# Interface replacements in a minibinder against bacterial acetyl-coenzyme A synthetase

The target is bacterial acetyl-coenzyme A synthetase.

Target sequence: MGRVDDVINVSGHRMGTAELESILVAHPKVAESAVVGYPHNIKGEGIYAYITVKDGVEVTEGLRRELIEHVRKEIGPIASPDVVHFANALPKTRSGKIMRRILRKIAAGEIDQLGDTTTLADPGVVRSLVVKYTEILKTAK

Starting binder sequence: SRYERYKQYYEYLEYKFERIKELREEIKKEKPGSKKRKNLEFFLKIVEKSFKEVFEDFLKELKNQ

This is the structural model for those sequences.
Amino acid sequence: MGRVDDVINVSGHRMGTAELESILVAHPKVAESAVVGYPHNIKGEGIYAYITVKDGVEVTEGLRRELIEHVRKEIGPIASPDVVHFANALPKTRSGKIMRRILRKIAAGEIDQLGDTTTLADPGVVRSLVVKYTEILKTAK
Amino acid sequence: SRYERYKQYYEYLEYKFERIKELREEIKKEKPGSKKRKNLEFFLKIVEKSFKEVFEDFLKELKNQ
């Protein structure tokens, strides 16, 4: 497990993704979170946060901003997530470990380099993530 | 503290501003329509959006003091 070793450069500061994930999961509306850095082709990274919500929680722009403010309160504005990507599920191995490699590639825009997703335990989850990623790109315009 | 919070806003915005400048220069080096240029343009838009939103939120906090 590389959770202790997962360090990203956040706006010029080094930060552990596990801390960001713990803060996000502590929010009462959040079920799971996986945080990755992006992009890798220039010094420094932004924060890309994947979020699943608890049953019955509505995904809204208000929730996105609420989660960002939650991180700012708990860590500080330097840790403001750049992207909050709401997902129905996160990609997992058969043992239940989140596949952060796939998540990192999606966040980096490497969606044609994911490899053979049909051999994953749940390739439908990955397809849903890619679809949502493209929706996020369209609203960034 | 309030001071430390405002200092972090400033640092975030300064860092993102430098990233925007760097991305714009990297994009100029790439062939129009190439996959690499399109990826850089995507990242630029994300960083620009982040800068704008954080800047607006910072201004709101300053007005509420």
């Amino acid at each position: 497990m590389g959770r202790v070793d997962d360090v990203i450069n956040v706006s010029g500061h080094r930060m552990g993704t596990a801390e960001l994930e713990s803060i996000l999961v502590a929010h009462p509306k959040v079920a799971e979170s996986a945080v990755v850095g992006y992009p890798h082709n220039i010094k420094g990274e932004g924060i890309y946060a994947y979020i699943t919500v608890k049953d019955g929680v509505e995904v809204t722009e208000g929730l996105r901003r609420e989660l960002i403010e939650h991180v700012r309160k708990e860590i500080g504005p330097i840790a403001s997530p750049d992207v909050v990507h709401f997902a129905n599920a996160l990609p997992k191995t058969r043992s239940g470990k989140i596949m952060r490699r796939i998540l990192r590639k999606i966040a980096a825009g490497e969606i044609d380099q994911l490899g053979d997703t049909t051999t994953l335990a749940d390739p439908g989850v990955v397809r849903s993530l890619v679809v949502k990623y493209t929706e996020i790109l369209k609203t960034a315009k | 503290s309030r001071y430390e919070r405002y200092k972090q806003y400033y640092e975030y915005l300064e860092y993102k501003f430098e990233r925007i400048k760097e991305l714009r220069e990297e994009i100029k080096k790439e062939k129009p329509g190439s996959k690499k240029r399109k990826n850089l343009e995507f990242f630029l838009k994300i960083v620009e959006k982040s800068f704008k939103e954080v800047f607006e939120d910072f201004l709101k906090e300053l007005k509420n003091q």

All structures and binding effects described here are computed predictions, and none is an experimental measurement.

## Helix 1 at the target's Gly76–Ser80 loop and His13

The first mutant combines Q8Y and F42K and is expected to reduce affinity greatly. In the starting design, binder Gln8 lies against target Gly76, Pro77 and Ile78 and hydrogen-bonds to the Ile78 backbone, while binder Phe42 rests on target Tyr133 and Leu137. The mutant has no reliable bound position, and the two effects cannot be separated. The starting design remains the template, the best design so far, on which each mutant is built and against which it is judged.

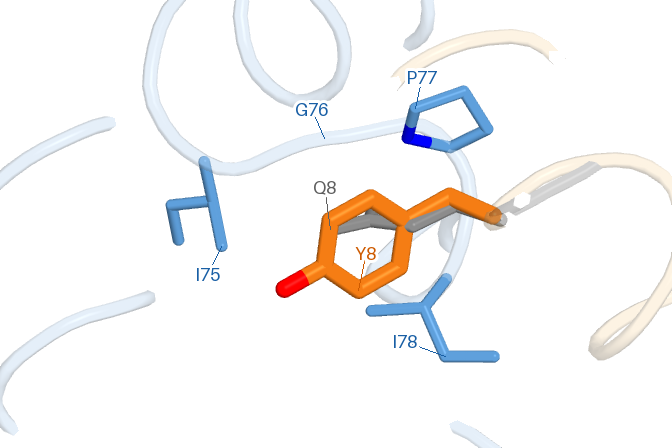
Q8Y overlaid on the template's pose, with the old side chain gray, the new one orange and target Ile75 to Ile78 blue. These views use one predicted model apiece and draw its polar contacts as dashes; the text goes by what most predictions agree on, which may be fewer bonds.

Pairing Q8Y with L40Y is also expected to reduce affinity sharply. Binder Leu40 has no lasting contact with the target, and this mutant cannot be placed with confidence either. Suspicion falls on the shared replacement, Q8Y.

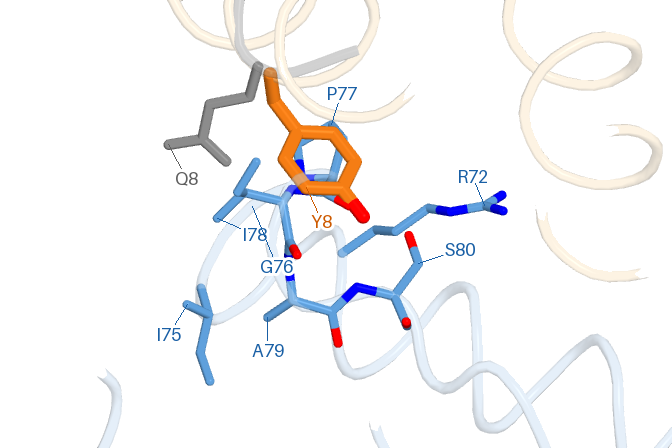
Q8Y overlaid on the template's pose near target Arg72 and Ile75 to Ser80.

Y12R is expected to reduce affinity greatly. Binder Tyr12 sits against target Ile78 and Ser80 and hydrogen-bonds to Asp82, whereas the arginine mutant has no dependable binding geometry. Arginine could in principle pair with the aspartate, so the result suggests that the ring's fit against the loop matters too.

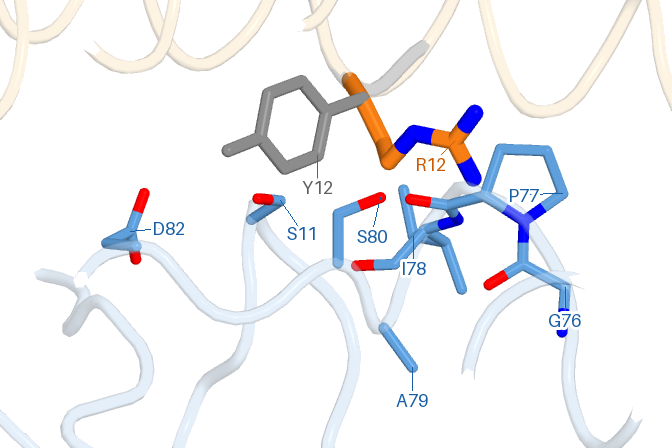
Y12R superimposed on the template's pose beside target Ile78, Ser80 and Asp82.

On its own, Q8Y is expected to reduce affinity severely. The bound position is again uncertain, so this replacement suffices to explain the first two losses. A rigid, bulky ring probably cannot reproduce the hydrogen bond from glutamine's amide to the backbone of target Ile78.

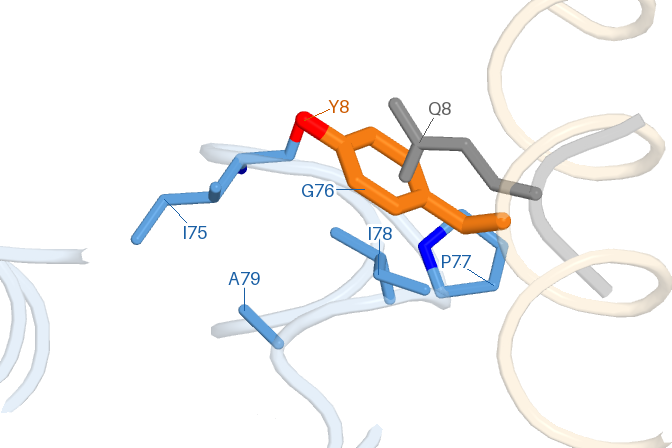
Q8Y superimposed on the template's pose at target Ile75 to Ala79.

The mutant carrying Q8E and L23E is expected to reduce affinity greatly. Binder Glu8 still meets target Pro77 but loses Gly76, Ile78 and the backbone hydrogen bond, and binder Tyr12 loses its bond to target Asp82. Glutamate has glutamine's shape but is charged and lacks its hydrogen-bond donor, which may explain this. Binder position 23 makes no stable target contact before or after, although L23E could still contribute.

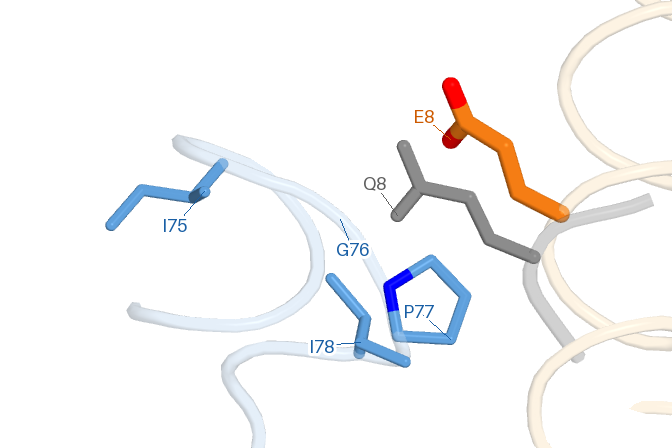
Q8E beside target Ile75, Gly76, Pro77 and Ile78.

E11Y is expected to reduce affinity. Binder Glu11 hydrogen-bonds to target His13, whereas tyrosine only leans against it. Ring contact seems a poor exchange for that polar bond, and the starting design stays the template.

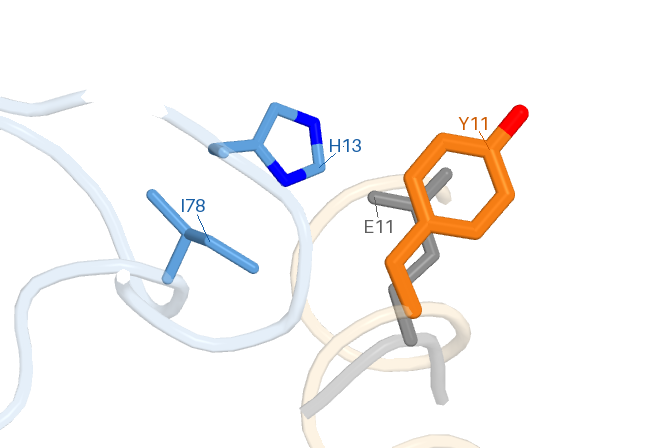
E11Y with target His13 and Ile78.

## Helix 2 along target Tyr38, Arg64 and Asp82

K49R is expected to enhance affinity. Binder Lys49 only grazes target Thr139, while arginine lies against target Arg64 and hydrogen-bonds to the backbone of Asp82. Nearby, binder Glu53 gains close contact with target Arg65. The reach and hydrogen-bond donors of the guanidinium group plausibly outweigh the like charge of Arg64. K49R is carried into the template.

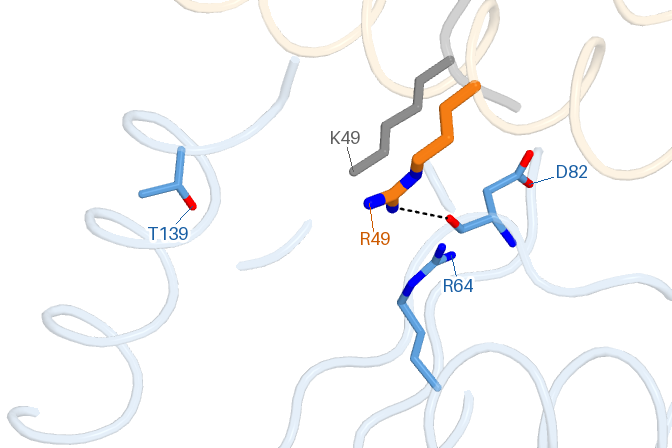
K49R among target Arg64, Asp82 and Thr139.

On this template, V54N is expected to reduce affinity greatly. Binder Val54 makes only glancing contact with target Arg72 and Ser80, and the mutant has no trustworthy bound position. Such light contacts do not explain so large a loss.

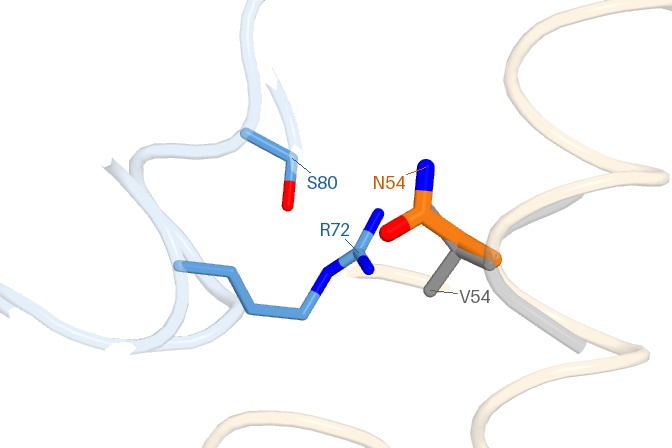
V54N overlaid on the template's pose near target Arg72 and Ser80.

Together, K16L and F43R are expected to reduce affinity sharply. Binder Lys16 forms a salt bridge with target Asp82, whereas leucine merely brushes target His40. Binder Phe43 nestles against target Tyr38 and Ala108, whereas arginine only skims Pro39 and His40. Either removing the charge pair or putting a charge on a nonpolar patch could be responsible, and neither replacement is kept.

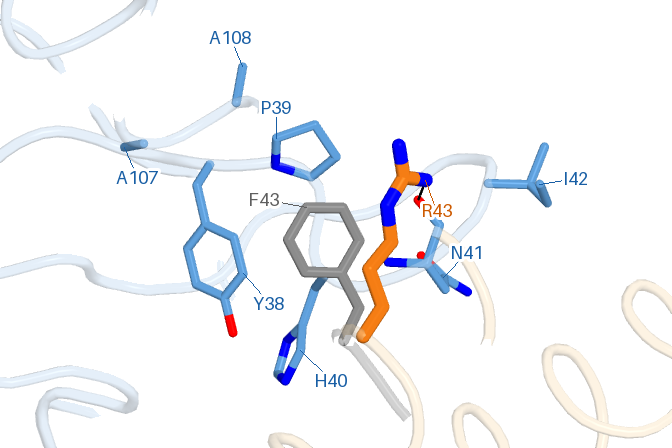
F43R near target Tyr38 to Ile42, Ala107 and Ala108.

E53D is expected to reduce affinity. Binder Asp53 keeps the salt bridges to target Arg64 and Arg65 and escapes the like charge of target Glu61, but it loses glutamate's close fit against Arg65. The extra methylene may therefore be useful even when the charge pairing survives.

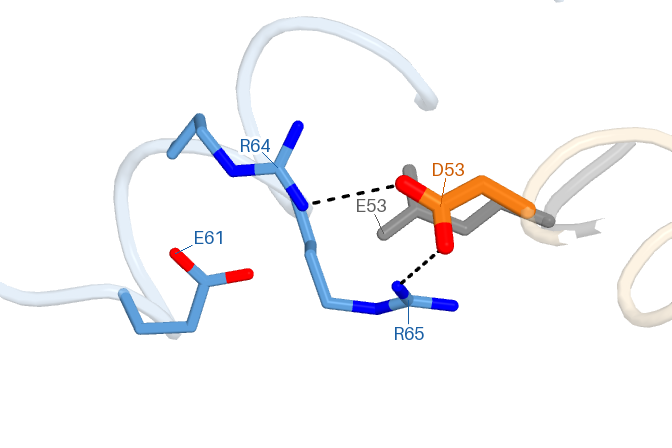
E53D with target Glu61, Arg64 and Arg65.

The S50R replacement is expected to reduce affinity greatly. Binder Ser50 hydrogen-bonds to target Asp82. Arginine instead presses against target Ile68 and Asp82 and bonds to Ser80, but brings its charge close to target Arg64 and Arg72. Binder Arg5 and Gln8 also lose their bonds to the target backbone, suggesting that bulk and repulsion here disturb helix 1. The template still carries only K49R.

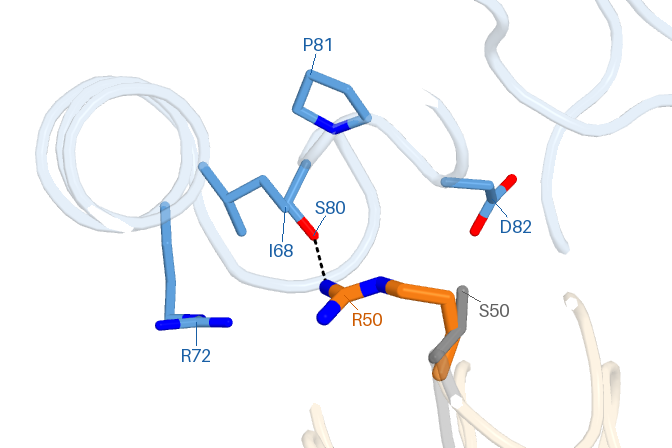
S50R among target Ile68, Arg72, Ser80 and Asp82.

## The target's His40 loop and contacts on both helices

Combining R19V with V54N is expected to enhance affinity. Binder Arg19 contacts target His40, while valine fits against both His40 and Asn41. Binder Asn54 hydrogen-bonds to target Arg72 and Ser80, which Val54 scarcely reached. Elsewhere, binder Arg5 gains a salt bridge to target Glu69, binder Tyr9 bonds to target Arg72, and binder Glu26 meets target Ile42, though some contacts are lost, including the bond from binder Ser50 to target Asp82.

Since V54N alone was unfavorable, its effect appears to depend on position 19. The smaller valine may let the binder settle where Asn54 can reach its partners, but R19V is never tested alone. Both replacements enter the template.

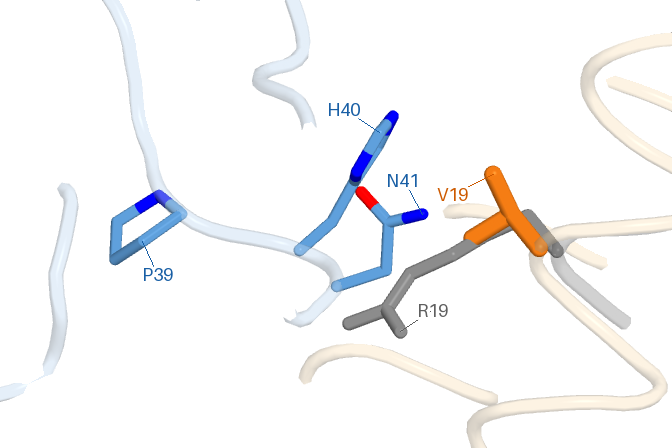
R19V beside target Pro39, His40 and Asn41.

V19I with N39E is expected to reduce affinity greatly. Binder Ile19 retains contact with target His40 and Asn41. Binder Glu39, however, loses asparagine's hydrogen bond to the backbone of target Ala108 and hardly reaches Gly109, and the bond from binder Tyr9 to target Arg72 also goes. The missing amide donor is a plausible cause, but extra bulk at position 19 cannot be excluded.

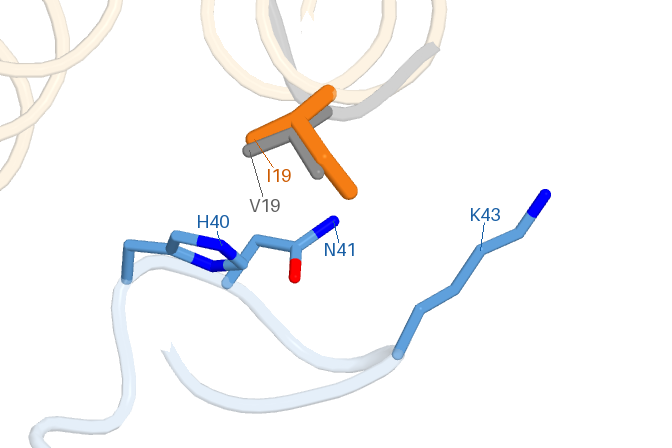
V19I beside target His40, Asn41 and Lys43.

The N39L and F42E mutant is expected to reduce affinity. Binder Leu39 trades the backbone bond to target Ala108 for contact with Gly109. Binder Glu42 still touches target Leu137, as phenylalanine did, but sets a charge against a hydrophobic side chain. Either change could account for the loss.

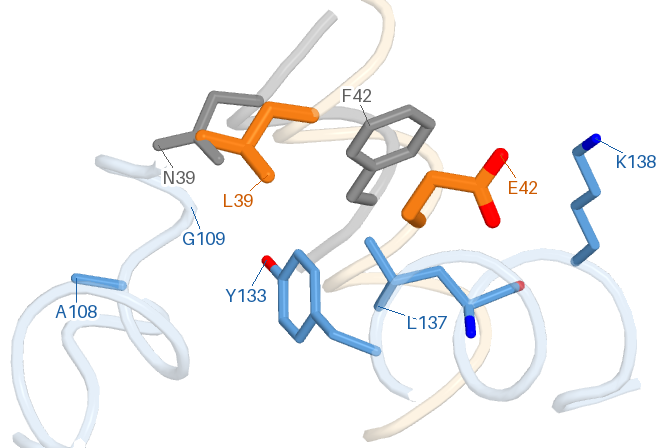
N39L and F42E with target Ala108, Gly109, Tyr133 and Leu137.

R5E and V19M together are expected to reduce affinity severely. Binder Arg5 pairs with target Glu69 and lies on Pro77, while glutamate holds no lasting contact and may be repelled by Glu69. Binder Met19 meets target Glu45 instead of His40 and Asn41. The whole binder shifts, and its Gln8 loses target Gly76 and Ile78. Neither replacement can be singled out, and the template is unchanged.

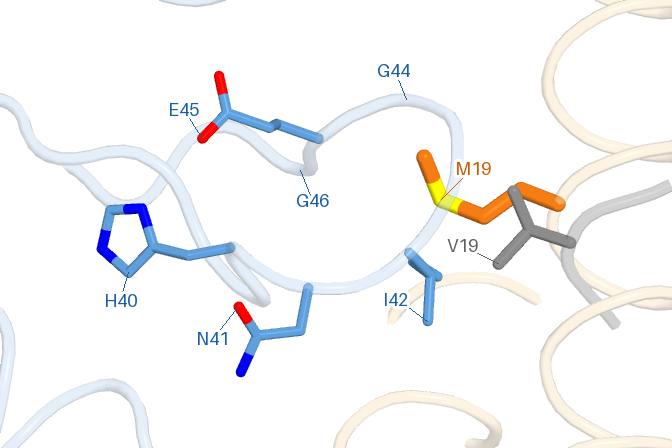
V19M near target His40, Asn41, Ile42 and Glu45.

## Around target His13, Glu69 and the Gly76–Ser80 loop

The pair E11V and E61D is expected to reduce affinity greatly. Binder Val11 cannot make glutamate's hydrogen bond to target His13. Binder Asp61 withdraws from the like charge of target Glu69 without gaining a partner, and binder Arg5 loses target Glu69 and Pro77. Losing the His13 bond echoes E11Y, although a cost from E61D remains possible.

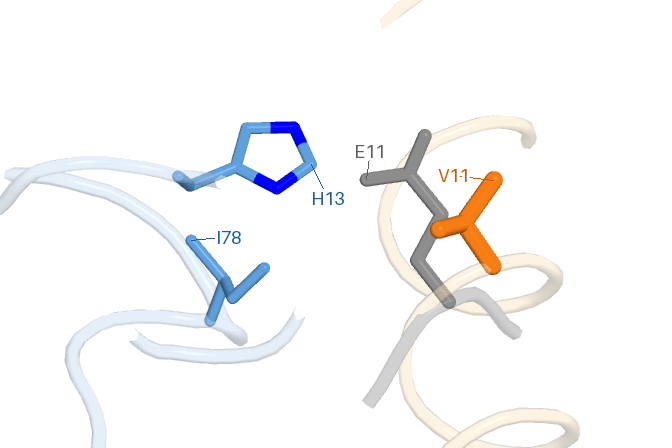
E11V with target His13 and Ile78.

Q8V is expected to reduce affinity sharply. No reliable bound arrangement emerges once binder Gln8 is gone from the target's Gly76–Ile78 stretch. Valine is short and has no polar group to offer the backbone. Taken with the tyrosine and glutamate mutants, this suggests that the site needs both glutamine's reach and its amide.

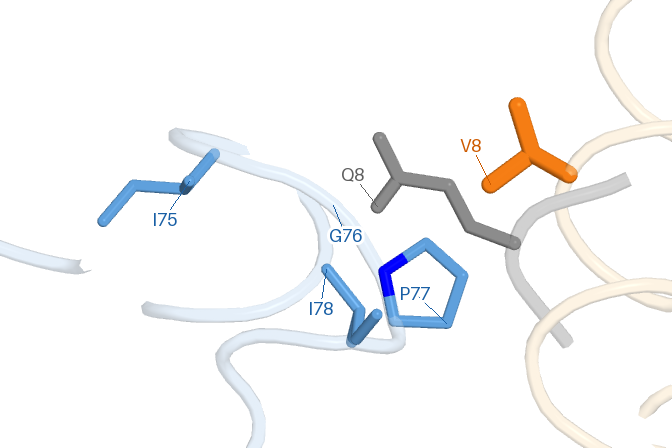
Q8V overlaid on the template's pose at target Ile75 to Ile78.

L23T combined with N54E is expected to reduce affinity greatly. In this template binder Leu23 rests on target His40, whereas threonine only grazes His40 and Asn41. Binder Glu54 loses asparagine's hydrogen bonds to target Arg72 and Ser80 and forms no salt bridge, despite the nearby arginine. Binder Arg5 and Gln8 lose contacts as well. The share of each replacement is unknown, and neither is kept.

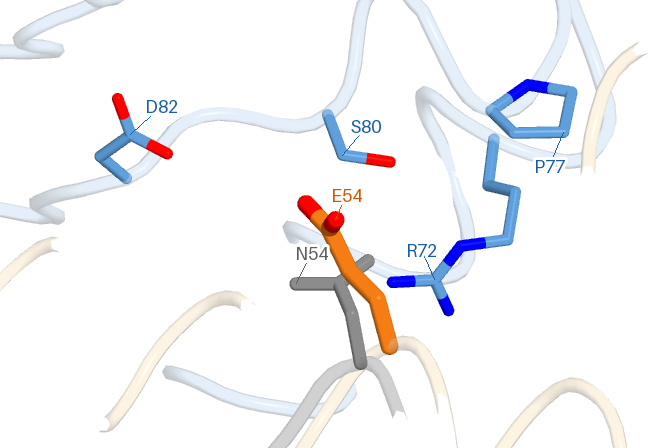
N54E among target Arg72, Pro77, Ser80 and Asp82.

## The whole interface

The best design overall carries R19V, K49R and V54N, which together are expected to enhance affinity greatly over the starting design. Its interface is predicted with confidence.

Final binder sequence: SRYERYKQYYEYLEYKFEVIKELREEIKKEKPGSKKRKNLEFFLKIVERSFKENFEDFLKELKNQ

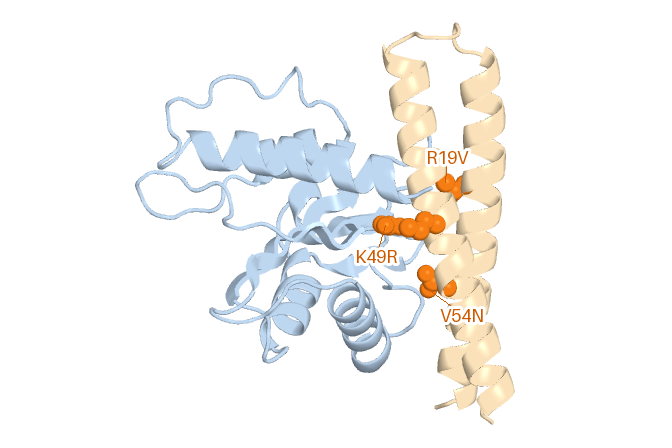
The final complex, with the target pale blue, the binder pale orange and the side chains changed by R19V, K49R and V54N as orange spheres.

On binder helix 1, the predictions favor an amide at position 8 and a hydrogen-bonding aromatic ring at position 12, both fitted to the target's Gly76–Ser80 loop. They also favor glutamate at position 11 for target His13. Evidence from double mutants, which is less direct, supports positive charges at binder positions 5 and 16 for target Glu69 and Asp82, and a compact valine at 19 with leucine at 23 beside target His40.

On binder helix 2, they favor arginine at 49, which in the final complex lies against target Ala140, a small polar residue at 50 for target Asp82, and glutamate's full length at 53 for target Arg64. Asparagine at 54 suits target Arg72 and Ser80, but is favorable only alongside binder Val19 among these mutants. Double mutants also point to an amide at 39 for the backbone of target Ala108, and to hydrophobic rings at 42 and 43 for target Leu137 and Tyr38.

The predictions disfavor giving up hydrogen bonds to the target backbone, placing charges on its nonpolar patches, and crowding position 50 with a long cation. They also caution against judging a replacement in isolation, since V54N appears in both an unfavorable mutant and the best design.